The starting design was a 71-residue minibinder modelled against a bacterial thymidylate kinase. All structures and binding changes here were predicted by computation, not measured.

Target sequence: MDKKGFFITFEGIEGCGKSTQVTLLAEAISPFRKVLVTREPGGPPISEAIRTILLNKRFSEMNRVTEVFLYMASRAQHTIQWILPNLEKGNIVICDRYYDSTFAYQGAARDISAEKIRTINNVATTGLKPDVTYIIDVPVEIGLERLHNGTRAEDIDRLESEDIEFHRLVRKGYLHIAKEEPKRVVVIDGKKSIKEIHEDIMKDLKERFNLISGEQE

Starting binder: KIVYIVEMDGGELTVVLNSNFDRGGSEAEIYQALQDFIEENVDVEDLLNGEPKEYEMEFDGRTYPLRIRLL

The binder's second strand lay against a target helix, with binder T14 on target T20 and T23. The following loop, from binder F21 to G24, ran along the target strand at V35 to V37, and binder S26 and E27 met target R39 and E48. Both binder ends also took part: K1 paired with target E27, and L71 rested on target L24 and I194. Each mutant was built on the best design so far, called the template.

## Mutant 1: D22I

The D22I mutation weakened predicted binding relative to the template. Binder D22, in the loop, had made backbone hydrogen bonds with target V35 and V37 and leaned on L36. The mutant could not be placed reliably, so its contacts offered no explanation.

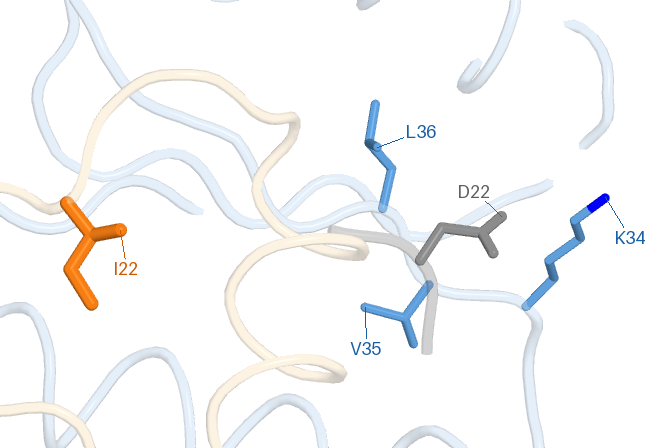
D22I overlaid on the template's pose near target K34, V35 and L36, with the old side chain gray, the new one orange and target residues blue. Dashes in these pictures mark polar contacts in a single prediction; a bond that most other predictions lack is treated as absent in the text.

## Mutant 2: F21G

The binder carrying F21G underperformed the template in predicted binding. Its phenylalanine had sat between the target's helix (A26, E27) and strand (V35, V37). Glycine has no side chain to fill that space, which probably explains why no convincing binding mode emerged.

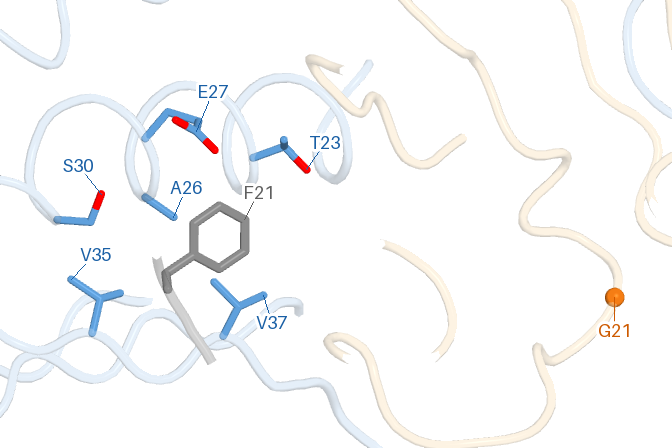
F21G overlaid on the template's pose among target A26, E27, V35 and V37.

## Mutant 3: T14A

The T14A variant's predicted affinity was far higher than the template's. Alanine gave up threonine's hydrogen bond to target T20 but still packed against T20 and T23, reached L24 and added a backbone hydrogen bond to T23. Elsewhere, binder I5 met target I194, binder R23 met target V37, and binder E12 gained a backbone hydrogen bond to target T20. The smaller side chain probably let the strand settle closer to the helix. T14A was carried forward.

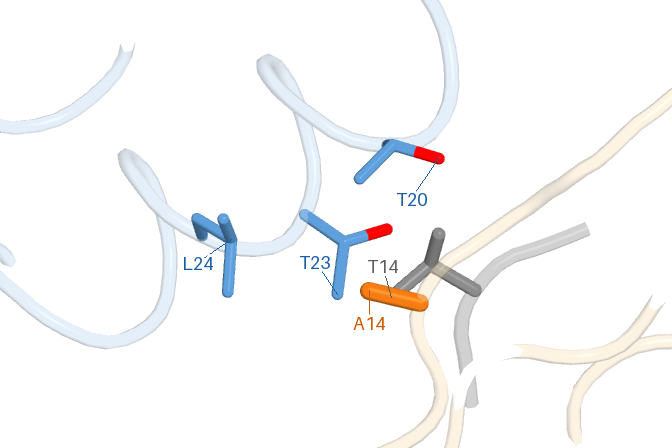
T14A beside target T20, T23 and L24.

## Mutant 4: G10M and S19L

Together, G10M and S19L sharply weakened predicted binding, leaving no dependable pose. In the template's loops, G10 had made a backbone hydrogen bond to target T151, and S19 a hydrogen bond to target E27. Either losing glycine's flexibility or losing serine's hydroxyl could have been responsible.

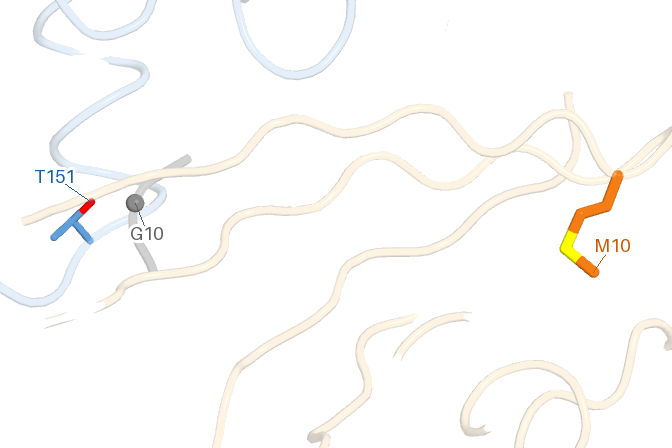
G10M overlaid on the template's pose near target T151.

## Mutant 5: D22I

With D22I added to the T14A background, the binder fell far short of the template in predicted binding. Its placement was again uncertain. Isoleucine can in principle make the same backbone bonds to target V35 and V37, so the cause remained unclear.

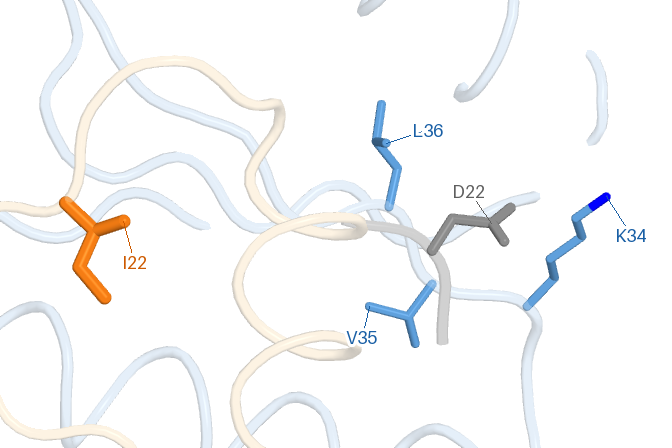
D22I overlaid on the T14A template's pose near target K34, V35 and L36.

## Mutant 6: G11Y

The G11Y variant's computed affinity was about the same as the template's. Neither residue at this second-strand position touched the target consistently, so the ring apparently added little. The template stayed as it was.

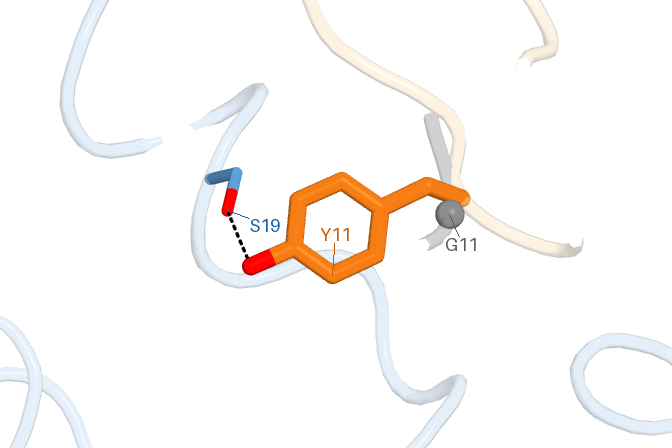
G11Y with target S19.

## Mutant 7: F21L

F21L greatly weakened modelled binding relative to the template, and the binder found no reliable seat. Leucine is hydrophobic, but it may not fill the space between target A26, E27, V35 and V37 as a flat ring does. That reading also fits the glycine result.

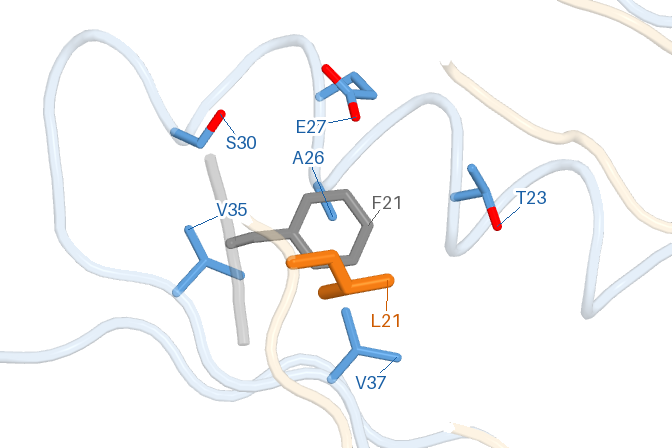
F21L overlaid on the template's pose among target A26, E27, V35 and V37.

## Mutant 8: R23Y

The binder carrying R23Y trailed the template in predicted binding. Tyrosine kept this loop position's packing against target V37 but lost arginine's hydrogen bond to target T23. The bond from binder S19 to target E27 also disappeared, suggesting that the ring disturbed the loop.

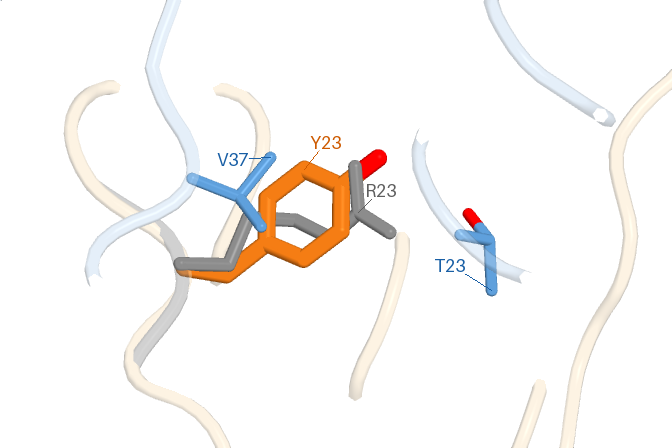
R23Y beside target T23 and V37.

## Mutant 9: K1Y

Expected affinity for the K1Y variant was far lower than for the template. The binder's first residue had formed a salt bridge with target E27, which a neutral tyrosine side chain cannot replace. That loss may be why the complex no longer had a well-defined arrangement.

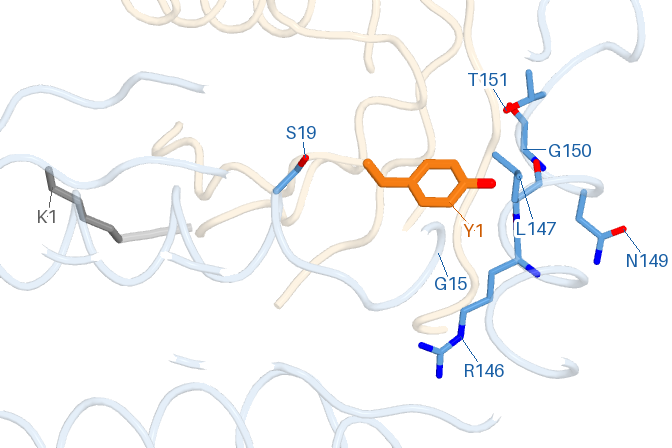
K1Y overlaid on the template's pose, with target S19, R146, L147 and T151 among the residues drawn.

## Mutant 10: L13K and A14S

L13K with A14S, both in the second strand, greatly weakened predicted binding. Binder L13 had only grazed target S19 and T20, and lysine grazed just S19. Serine restored the hydrogen bond to target T20 and lost L24, resembling the original threonine, while binder S26 lost its backbone bond to target E48. A hydroxyl at position 14 may be unfavorable, but the lysine could equally have done the damage.

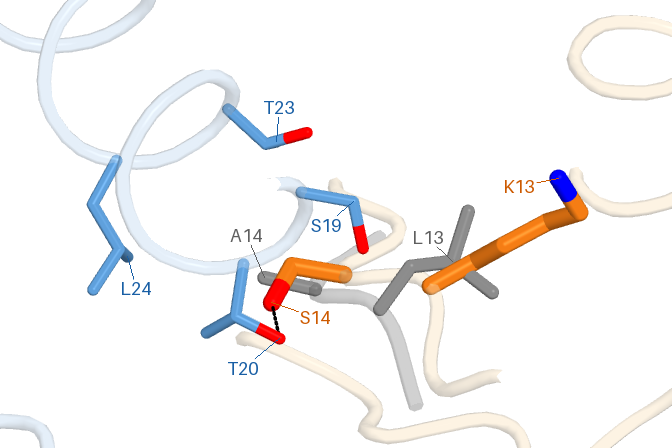
L13K and A14S beside target S19, T20, T23 and L24.

## Mutant 11: M8F and G11E

The binder carrying M8F and G11E outperformed the template in predicted binding. Position 8, in the first strand, had no stable target contact before or after. Binder E11 merely brushed target S19, and binder G10 lost its backbone bond to target T151. These contacts did not explain the gain, and neither mutation could be credited alone. Both were carried forward.

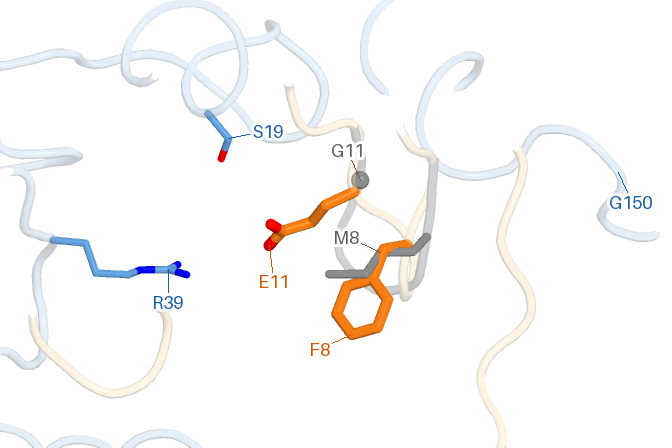
M8F and G11E with target S19, R39 and G150.

## Mutant 12: V16R and L71E

With V16R and L71E, predicted affinity was far below the template's, and no trustworthy pose remained. Binder V16 had rested against target E27, and binder L71 against target L24, I194 and K195. Putting a carboxylate on that largely hydrophobic patch was plausibly costly, though the bulky arginine may also have mattered.

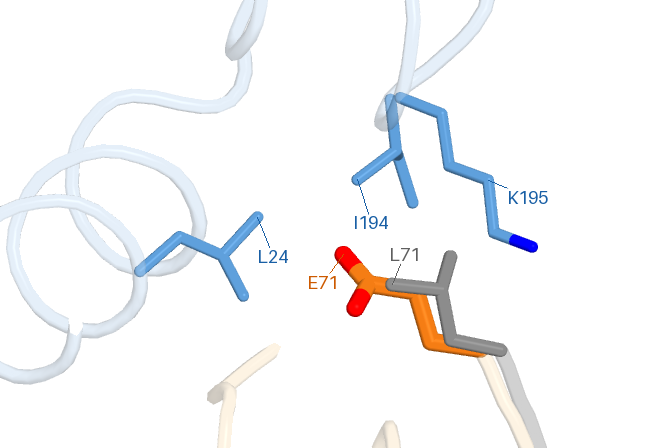
L71E overlaid on the template's pose near target L24, I194 and K195.

## Mutant 13: R23Q and E27Q

R23Q plus E27Q weakened computed binding relative to the template. Binder Q23 stayed on target V37 but lost the hydrogen bond to T23. In the binder's first helix, Q27 replaced the salt bridge to target R39 with a hydrogen bond. Binder S19 also let go of target E27, and binder F21 traded target S30 for T23. Either substitution could account for the drop.

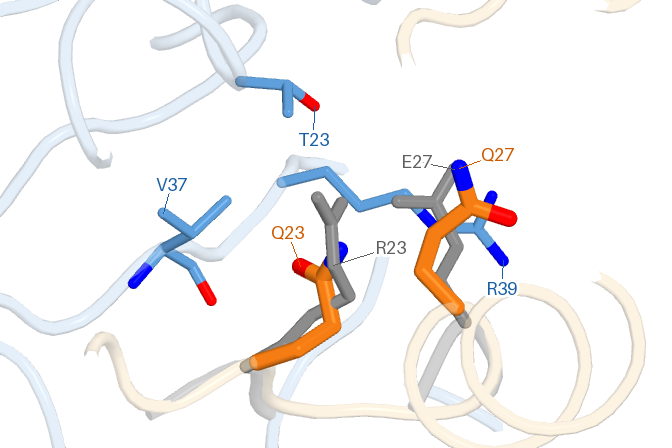
R23Q and E27Q beside target T23, V37 and R39.

## Mutant 14: D22I

The binder carrying D22I, now alongside M8F, G11E and T14A, beat the template in predicted binding. Like aspartate, isoleucine paired its backbone with target V35 and V37 and packed against L36. A branched hydrophobic residue might suit that strand, but this cannot be the whole explanation, since the same mutation had lost twice. Its effect apparently depended on the background. D22I was carried forward.

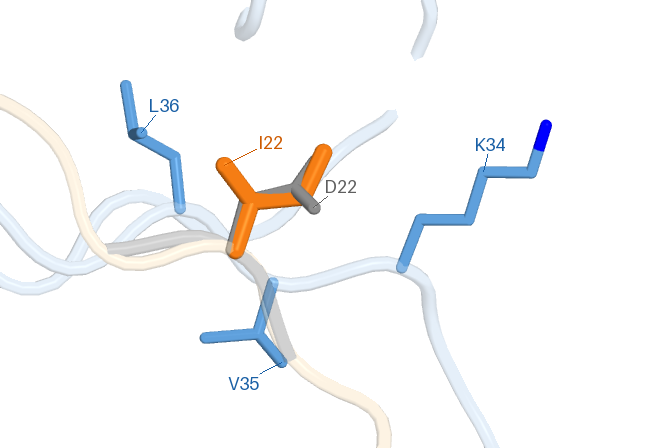
D22I beside target K34, V35 and L36.

## Mutant 15: R23Y

On this template, the R23Y variant's predicted affinity was far lower. Tyrosine retained both the hydrogen bond to target T23 and the packing against V37, and binder E11 gained a hydrogen bond to target S19. However, binder I22 came off target L36. The ring may again have unsettled its loop, although the contacts hardly explained so large a drop.

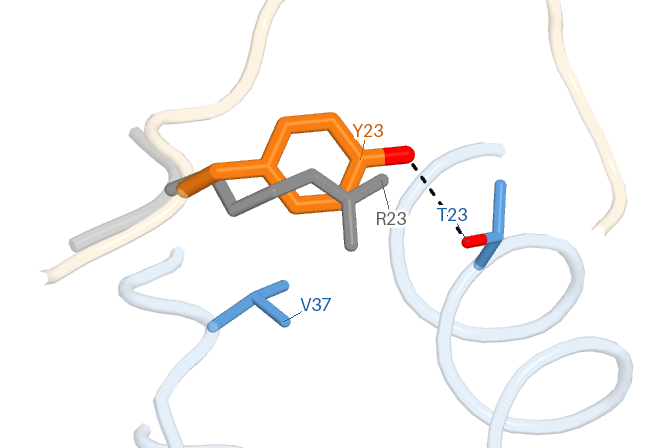
R23Y with target T23 and V37.

## Mutant 16: I5T

I5T severely weakened predicted binding relative to the template. Binder I5, in the first strand, had packed against target I194, whereas the mutant could not be positioned with confidence. The smaller, polar threonine probably spoiled that hydrophobic contact or the binder's own packing.

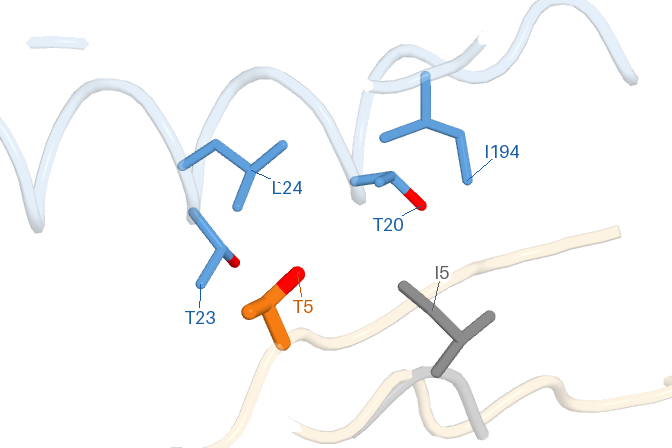
I5T overlaid on the template's pose near target T20, T23, L24 and I194.

## The resulting design

The best design combined M8F, G11E, T14A and D22I. It had a confidently modelled interface and ranked far above the start in predicted binding.

Final binder: KIVYIVEFDGEELAVVLNSNFIRGGSEAEIYQALQDFIEENVDVEDLLNGEPKEYEMEFDGRTYPLRIRLL

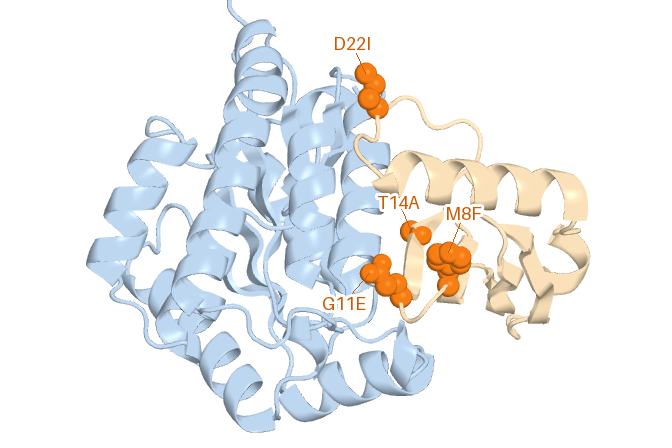
The final complex, with the target pale blue, the binder pale orange and side chains that differ from the start as orange spheres.

Against this target, the predictions favored a small, nonpolar residue at binder position 14, facing target T20, T23 and L24. They favored phenylalanine at binder 21, between the target's helix and strand, and hydrophobic residues at binder 5 and probably 71, near target I194. Binder 22 and 24 supplied backbone pairing with the target strand, with isoleucine preferred at 22 only once M8F and G11E were present.

The favored polar contacts ran from binder K1 to target E27 and from binder R23 to target T23. Binder S19 and E27 also looked worth keeping, though they were changed only in double mutants. The predictions argued against shrinking binder F21, placing tyrosine at 1 or 23, and making the hydrophobic contacts polar or charged.